A nanobody against an Aquificota tetratricopeptide repeat protein

A helix-borne tyrosine marked this site on a tetratricopeptide repeat domain protein from Aquificota, sharing the surface with leucines, methionines and a number of charged residues. All structures and binding outcomes here were predicted by computer, and none was measured.

Target sequence: MSDRIDMLKKALEKDPENPLGLYGLGMEYMKMGNFEDAIVYLKKYLSVYDDQGAGYRALAQCYVKLGDIEKAIEAYERGIEQAKKYKHASMEKEFSQEIEILKGKIGKN

Starting nanobody (VHH): QWQLVESGGGLVQAGGSLRLSCTASGFTFINKAVGWYRQTAGNEREWVAFILMGDTAVYADSVKGRFTISRDNAKNTVYLQMNSLKPEDTAVYYCAAQDFGAYPPKEYWGQGTPVTVSS

This is the structural model for those sequences.
């Protein structure tokens, strides 16, 4: 954990907008349960890289963990846009299914 | 089914060189962080060198200036050129790839290739 974070931080010192560095740190903070910091890095990654859907999945999952269901749905919707752009039909289906589940939670709570 | 296969390890005298290779099958290194860890007996595994998107290479302080990482995406292979080897470089070297696009993050590990540096 800290070992991999050290490697990724060195990468960002050398190349501050490296998409894998930003995404990688986001993923490490998710593994730690630090979803707030994960979102910071994932959003920066999405601002500098034309993600094909995976980054939006990670962002949505962070919002789910924080209980931000509306923002989770929004992230999945942006993921669907990117999955369509890059013709990732299985990802479109995955994200559509996740959105329906999340909408059910809003209706029950 | 996926595999990571390391090769190029062995016995070498101090001051010598070795070149490690790691080839993936069943997945690609494209858009993954790919590199090397090493482990000595009784110790935790430590990162050695990694290469990220845009060919950004990073090195642990203990190997900087002596080791060079590179990759060939067409051959789905990553290389570690190890020069000026020291006895303290003796370890099992593991190839690793990290797919940060998966949740939870997906890691791929090789079986390891032993490197022994004799004095």
């Amino acid at each position: 954990m800290s070992d991999r974070i050290d490697m990724l931080k060195k990468a960002l010192e050398k190349d501050p907008e490296n998409p894998l560095g930003l995404y990688g740190l986001g993923m490490e903070y998710m593994k730690m349960g630090n979803f707030e910091d994960a979102i910071v890095y994932l959003k920066k990654y999405l601002s500098v890289y034309d993600d094909q859907g995976a980054g939006y999945r990670a962002l949505a999952q962070c919002y789910v963990k924080l209980g931000d269901i509306e923002k989770a749905i929004e992230a999945y919707e942006r993921g669907i846009e990117q999955a369509k752009k890059y013709k990732h039909a299985s990802m479109e289906k995955e994200f559509s299914q996740e959105i329906e589940i999340l909408k059910g939670k809003i209706g029950k709570n | 089914q996926w595999q990571l296969v390391e090769s190029g390890g062995g016995l070498v005298q101090a001051g010598g060189s070795l070149r490690l290779s790691c080839t993936a099958s069943g997945f690609t290194f494209i858009n993954k962080a790919v590199g090397w860890y090493r482990q000595t007996a009784g110790n935790e595994r430590e990162w050695v060198a990694f290469i990220l998107m845009g060919d950004t290479a990073v090195y642990a302080d203990s190997v900087k200036g002596r080791f060079t990482i590179s990759r060939d995406n067409a051959k789905n292979t990553v290389y570690l050129q190890m020069n000026s080897l020291k006895p303290e470089d003796t370890a099992v070297y593991y190839c690793a790839a990290q797919d940060f696009g998966a949740y939870p993050p997906k890691e791929y590990w090789g079986q390891g290739t032993p490197v022994t540096v004799s004095s």

Numbering ran sequentially along each chain, without an antibody scheme. In the starting model, the binder's CDR2 loop and framework Trp47 covered the target from Asp3 to Leu20, while CDR3 reached target Arg4, Tyr23 and Gly24. Each round made one substitution in the parent sequence, meaning the best binder design up to that point, and was compared with it.

Round 1. Changing valine 58 to methionine in CDR2 sent predicted binding sharply down. Val58 had rested against target Met7, Lys10 and Ala11, and the variant could not be placed reliably. The longer side chain may have overfilled a space suited to compact valine.

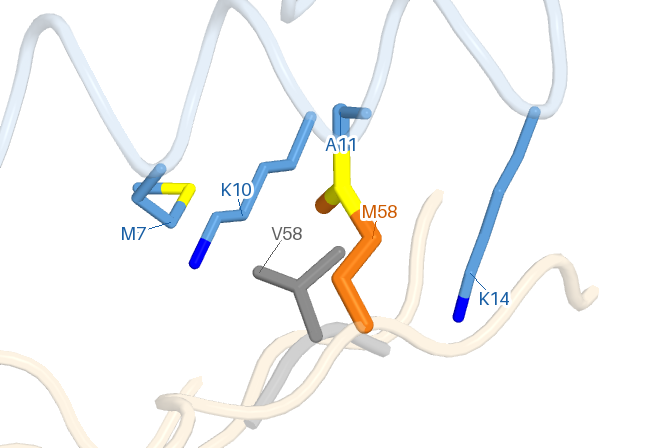
Valine 58 to methionine, with the old side chain gray, the new one orange, and target Met7, Lys10, Ala11 and Lys14 blue. These views use one predicted model apiece and draw its polar contacts as dashes; the text follows the consensus of the predictions, so the two can differ.

Round 2. Upon substitution of threonine 56 to lysine in CDR2, the complex was predicted to form far less readily. Thr56 had touched target Lys14 and hydrogen-bonded to target Asp15. No dependable pose emerged for the variant, so crowding or repulsion near that target lysine remained conjecture.

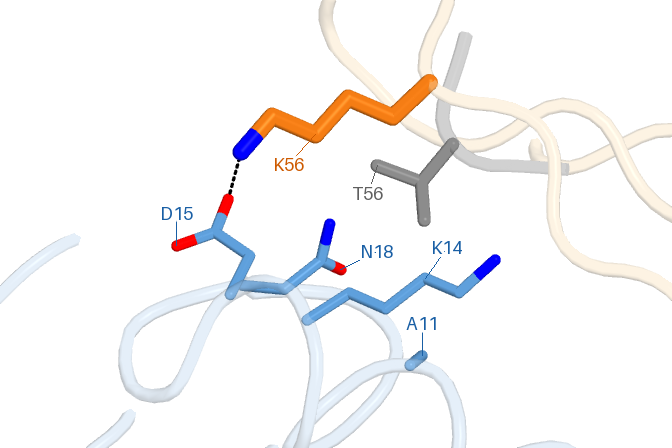
Threonine 56 to lysine, with target Lys14, Asp15 and Asn18.

Round 3. For glutamine 98 to glutamate in CDR3, the computed call was weakened binding. Gln98 had lain against target Arg4 and hydrogen-bonded to it. An acid might have been expected to pair with that arginine, but the variant's placement was uncertain, and the contacts did not explain the loss.

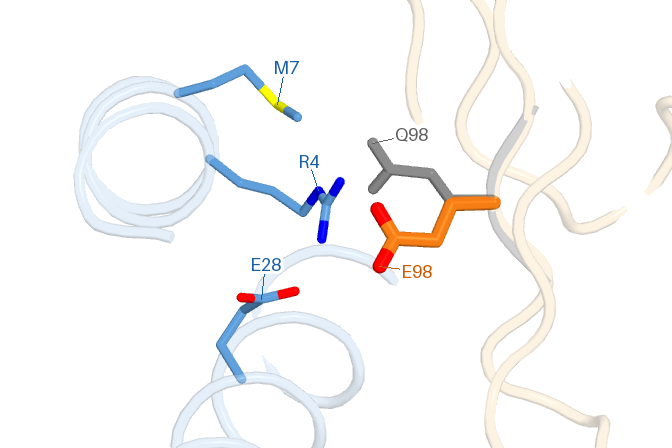
Glutamine 98 to glutamate, laid onto the earlier design's pose, with target Arg4, Met7 and Glu28.

Round 4. By the model's reckoning, the threonine 56 to glutamate variant was a much weaker binder than the parent sequence. It found no settled position to compare with threonine's beside target Lys14 and Asp15. Since both charges had now fared badly, side-chain length or shape seemed a likelier cause than the sign of the charge.

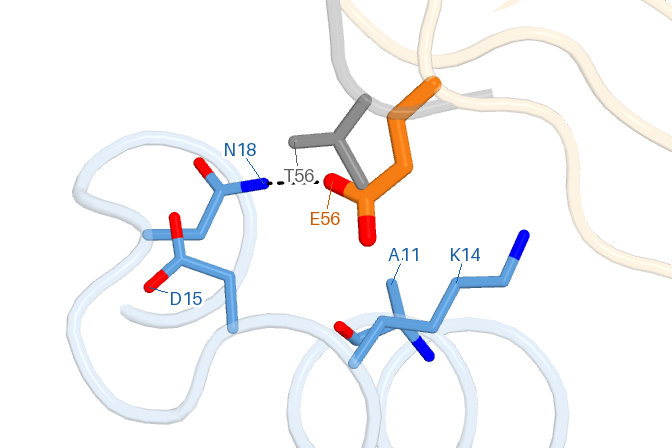
Threonine 56 to glutamate, with target Lys14, Asp15 and Asn18.

Round 5. Set against the parent sequence, the phenylalanine 100 to asparagine variant was predicted to bind more weakly. The CDR3 ring had covered target Tyr23 and Gly24, whereas asparagine yielded no trustworthy complex. Glycine leaves room on a helix face for a nonpolar group, and a small polar amide was probably a poor replacement.

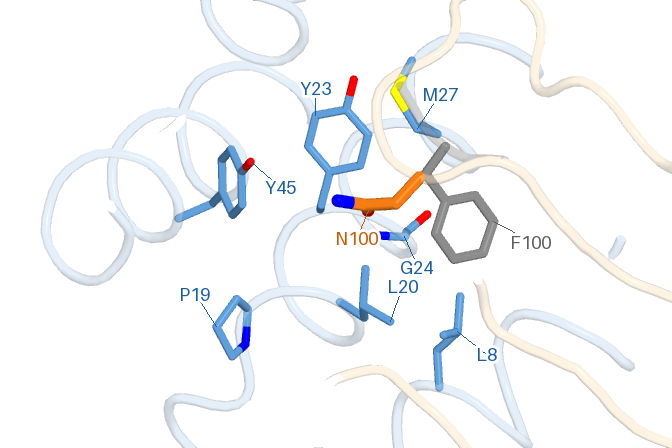
Phenylalanine 100 to asparagine, laid onto the earlier design's pose, with target Leu20, Tyr23 and Gly24.

Round 6. The thing to note about threonine 56 to asparagine was that it weakened the predicted interaction, though less than lysine or glutamate had. The pose was again unresolved. Being small, neutral and polar was apparently not enough to reproduce threonine's fit against target Lys14 and Asp15.

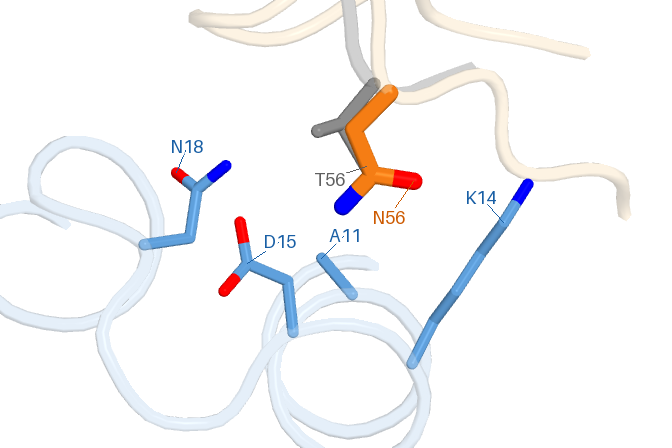
Threonine 56 to asparagine, with target Lys14, Asp15 and Asn18.

Round 7. With the change of phenylalanine 100 to valine, predicted binding stayed about level. Val100 kept target Tyr23, left Gly24 and met Leu20 and Tyr45, while its backbone hydrogen-bonded to target Tyr49. These new contacts may have offset the missing ring. The parent sequence kept Phe100.

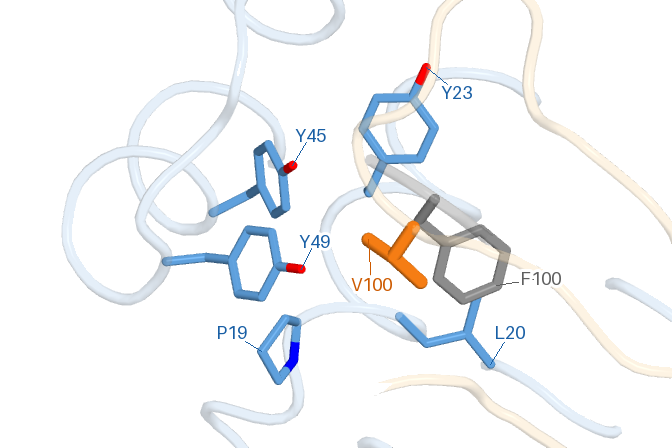
Phenylalanine 100 to valine, with the old binder laid onto the new pose beside target Leu20, Tyr23, Tyr45 and Tyr49.

Round 8. Upon substitution of glycine 101 to tryptophan in CDR3, the modelled complex formed far more readily. Glycine had made no lasting contact, but the indole lay against target Leu20, Tyr23, Tyr45 and Tyr49 and hydrogen-bonded to Tyr45. Binder Tyr103 also gained a hydrogen bond to target Gln61. Covering a largely aromatic patch with a broad ring plausibly explained the gain, and Trp101 was carried forward.

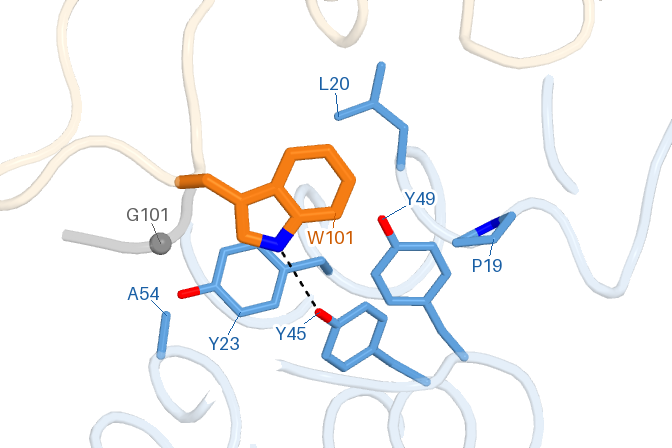
Glycine 101 to tryptophan, with target Leu20, Tyr23, Tyr45 and Tyr49.

Round 9. For methionine 53 to tryptophan in CDR2, the prediction was weaker binding than the parent sequence. Both residues made a backbone hydrogen bond to target Asn18 and touched Pro19, Leu20 and Tyr49. However, binder Trp101 lost target Tyr49, and binder Tyr103 lost its bond to target Gln61, suggesting that the added bulk disturbed CDR3.

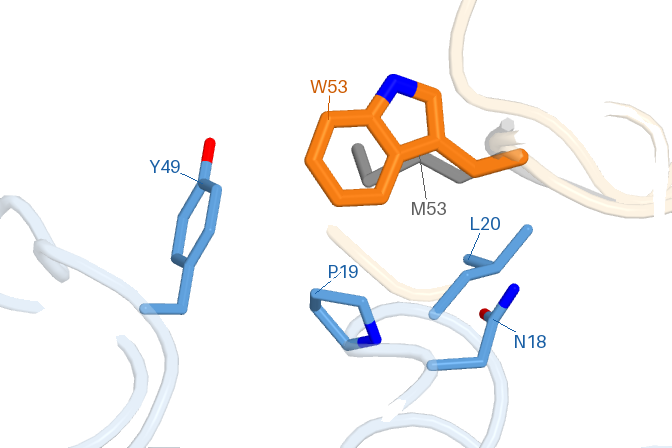
Methionine 53 to tryptophan, with target Asn18, Pro19, Leu20 and Tyr49.

Round 10. The model judged threonine 56 to asparagine, now alongside Trp101, a weaker binder than the parent sequence. Threonine's contact with target Lys14 and hydrogen bonds to Asp15 and Asn18 gave way to a bond with the target backbone at Ala11. A new salt bridge from binder Glu107 to target Lys31 apparently did not compensate.

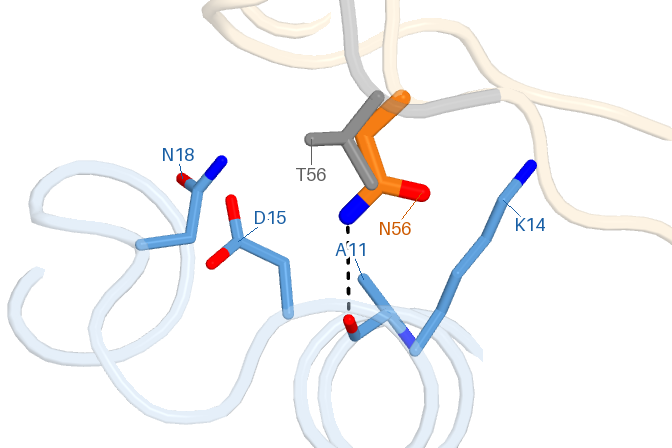
Threonine 56 to asparagine, with target Ala11, Lys14, Asp15 and Asn18.

Round 11. Side by side, the tyrosine 103 to tryptophan variant and the parent sequence were predicted to bind about equally. In CDR3, Tyr103 had leaned on target Arg57 and hydrogen-bonded to Gln61. Tryptophan spread over target Met27, Arg57, Ala58 and Gln61 without that bond, a seemingly even trade that was not kept.

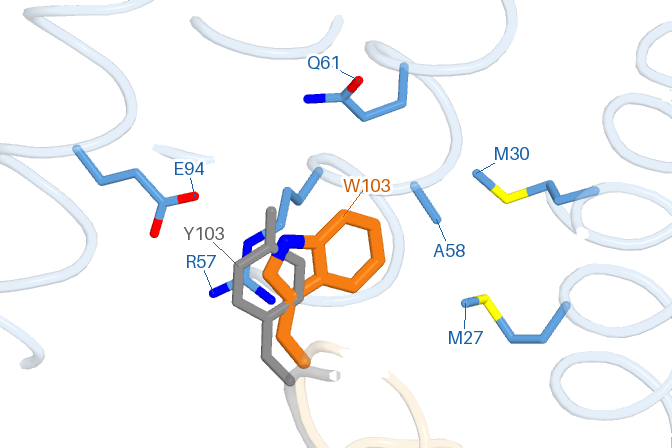
Tyrosine 103 to tryptophan, with target Met27, Arg57, Ala58 and Gln61.

Round 12. The main point about phenylalanine 100 to histidine was that it greatly weakened the computed interaction. Histidine retained target Tyr23 and Gly24 and added a backbone hydrogen bond to Tyr23, but gave up Arg4, Leu8 and Leu20. Binder Trp47 lost its backbone bond to target Asp3, and binder Thr56 and Pro105 came away from target Lys14 and Met27, respectively. The smaller, more polar ring seemed to loosen the wider interface.

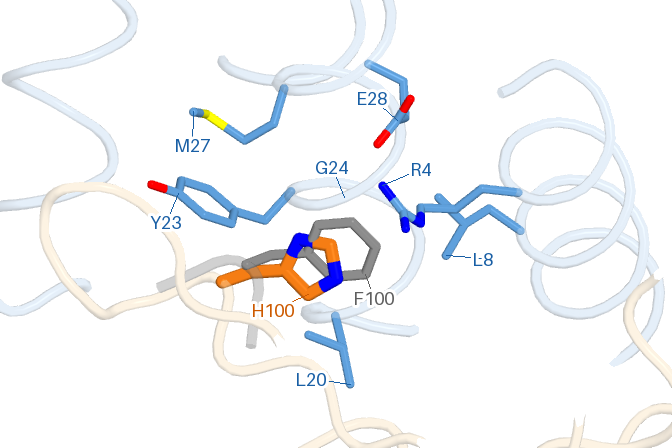
Phenylalanine 100 to histidine, with target Arg4, Leu8, Leu20, Tyr23 and Gly24.

Round 13. Changing phenylalanine 100 to serine brought predicted binding down. Of the ring's target partners, serine reached only Tyr23, so lost nonpolar contact was the likely cost. Size alone could not explain why it suffered less than histidine.

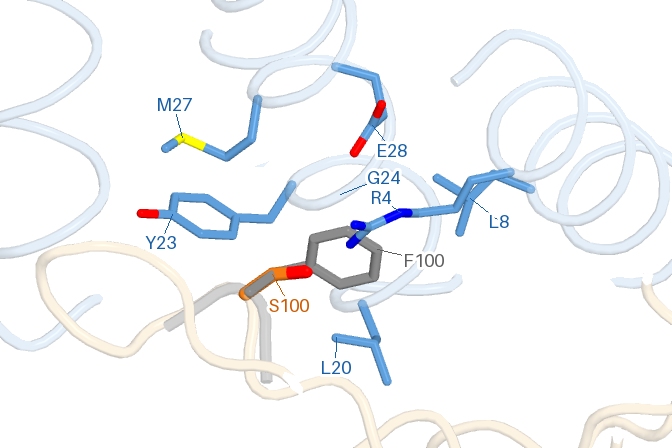
Phenylalanine 100 to serine, with target Leu8, Leu20, Tyr23 and Gly24.

Round 14. Upon substitution of glutamate 107 to aspartate in CDR3, the complex was predicted to form more readily. Both acids made a salt bridge with target Arg4, so the contacts did not account for the difference. The shorter chain may have held its charge in place with less flexibility to lose. Asp107 joined the parent sequence.

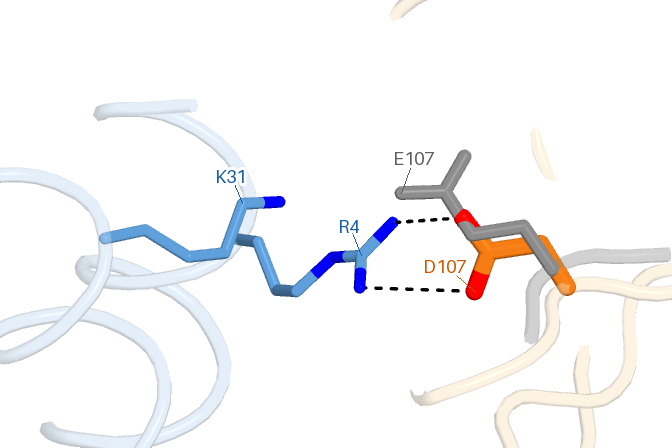
Glutamate 107 to aspartate, with target Arg4 and Lys31.

Round 15. For alanine 33 to phenylalanine in CDR1, the computed call was greatly weakened binding. Alanine had only grazed target Leu20, while the ring reached Met7, Leu8 and Leu20. Meanwhile, binder Leu52 and Phe100 lost target Leu20, and binder Val58 lost target Met7. The ring appeared to win its contacts by displacing well-placed neighbours.

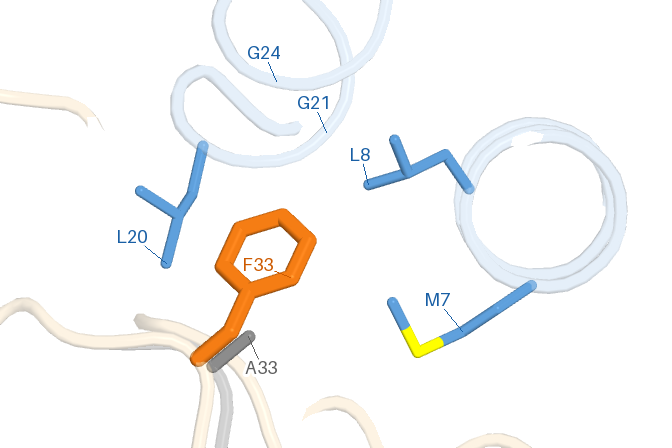
Alanine 33 to phenylalanine, with target Met7, Leu8 and Leu20.

Round 16. By the model's estimate, the phenylalanine 100 to tyrosine variant was a stronger binder than the parent sequence. The ring stayed on target Leu20, Tyr23 and Gly24, exchanged Arg4 and Leu8 for Met27 and Glu28, and hydrogen-bonded to Glu28. Its hydroxyl probably added a polar anchor while preserving the nonpolar body. Tyr100 was carried forward.

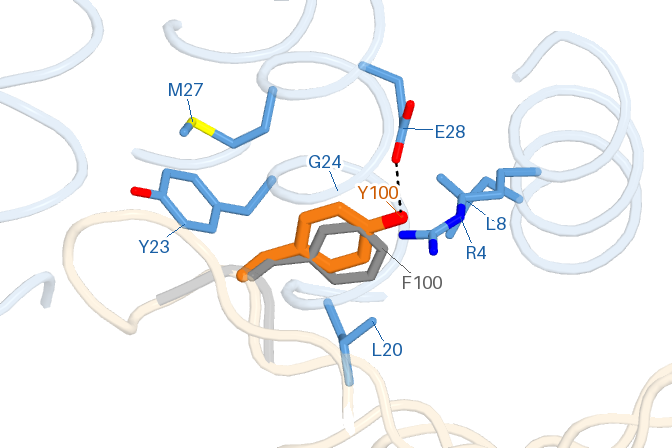
Phenylalanine 100 to tyrosine, with target Leu20, Tyr23, Gly24, Met27 and Glu28.

Round 17. Compared with the parent sequence, the tyrosine 100 to histidine variant was predicted to bind far more weakly. Only target Tyr23 and Gly24 remained in contact, and Leu20, Met27 and the bond to Glu28 were lost. As in round 12, an aromatic ring alone seemed insufficient.

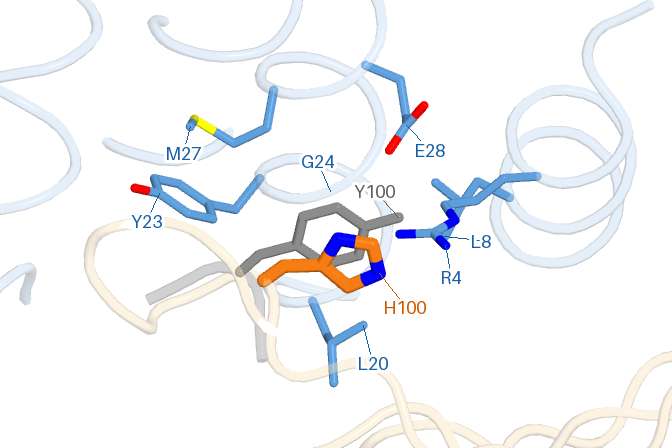
Tyrosine 100 to histidine, with target Leu20, Tyr23, Gly24, Met27 and Glu28.

Round 18. The finding for glutamine 98 to phenylalanine was that it strengthened the predicted interaction. Glutamine had by now only rested against target Arg4, whereas phenylalanine covered both Arg4 and Met7. Binder Leu52 also picked up target Asn18. An aromatic face can lie well against arginine and methionine, which may have supplied the gain. Phe98 was kept.

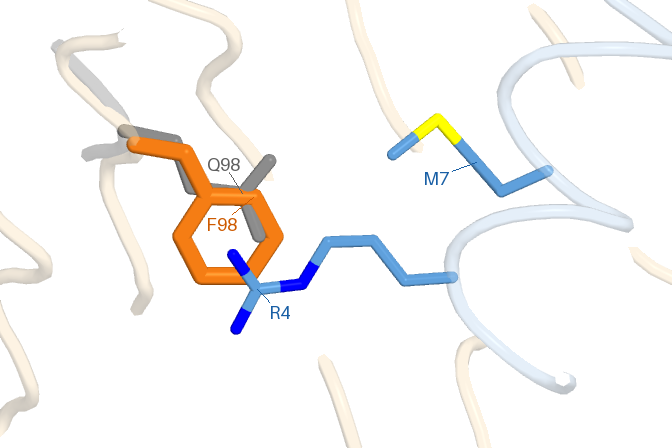
Glutamine 98 to phenylalanine, with target Arg4 and Met7.

Round 19. Changing tyrosine 59 to phenylalanine in CDR2 left predicted binding about where it was. Either ring merely brushed target Lys10, so the hydroxyl seemed to contribute little at the interface. Tyr59 stayed.

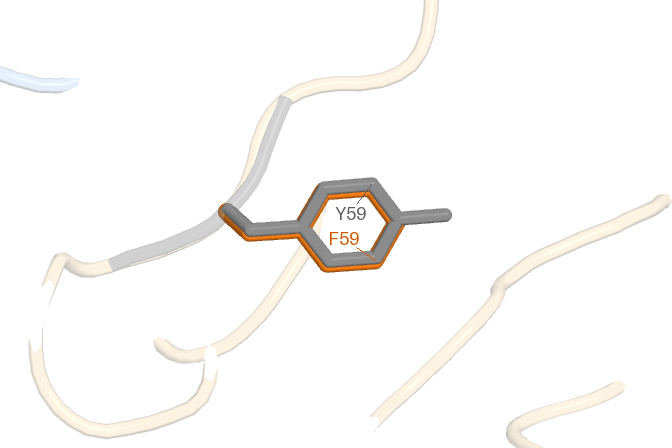
Tyrosine 59 to phenylalanine, with no target residue near enough to be drawn.

The best design overall was the round 18 variant, which combined Phe98, Tyr100, Trp101 and Asp107. It ranked far above the start in predicted binding, and its interface was modelled with confidence.

Final nanobody: QWQLVESGGGLVQAGGSLRLSCTASGFTFINKAVGWYRQTAGNEREWVAFILMGDTAVYADSVKGRFTISRDNAKNTVYLQMNSLKPEDTAVYYCAAFDYWAYPPKDYWGQGTPVTVSS

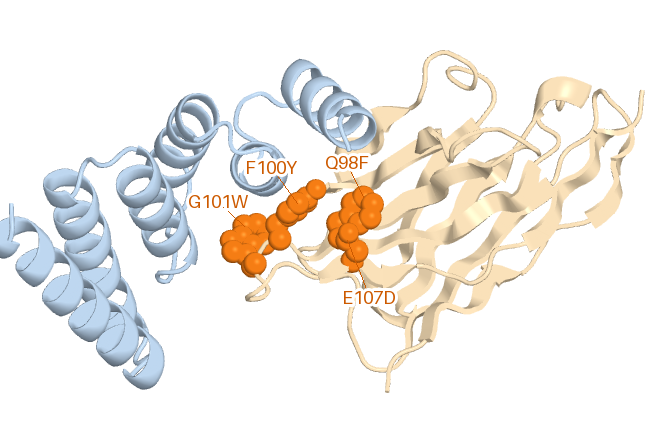
The whole final complex, with the target pale blue, the binder pale orange and side chains that differ from the start as orange spheres.

Against this target, the predictions favored a CDR3 rich in aromatic residues: tryptophan at 101 on target Leu20, Tyr23 and Tyr45, phenylalanine at 98 over target Arg4 and Met7, and a largely nonpolar side chain at 100, best of all tyrosine reaching target Glu28. Aspartate at binder position 107 was the preferred acid for target Arg4. They also favored keeping binder Ala33, Thr56 and Val58 compact, with threonine bonding to target Asp15 and Asn18. Binder Trp47, Phe50, Leu52 and Asp61 made further contacts but were never varied, while positions 59 and 103 tolerated the aromatic exchanges tried. The binder substitutions to avoid, by these predictions, were histidine or small polar residues at 100, glutamate at 98, lysine, glutamate or asparagine at 56, and extra bulk at 33, 53 or 58.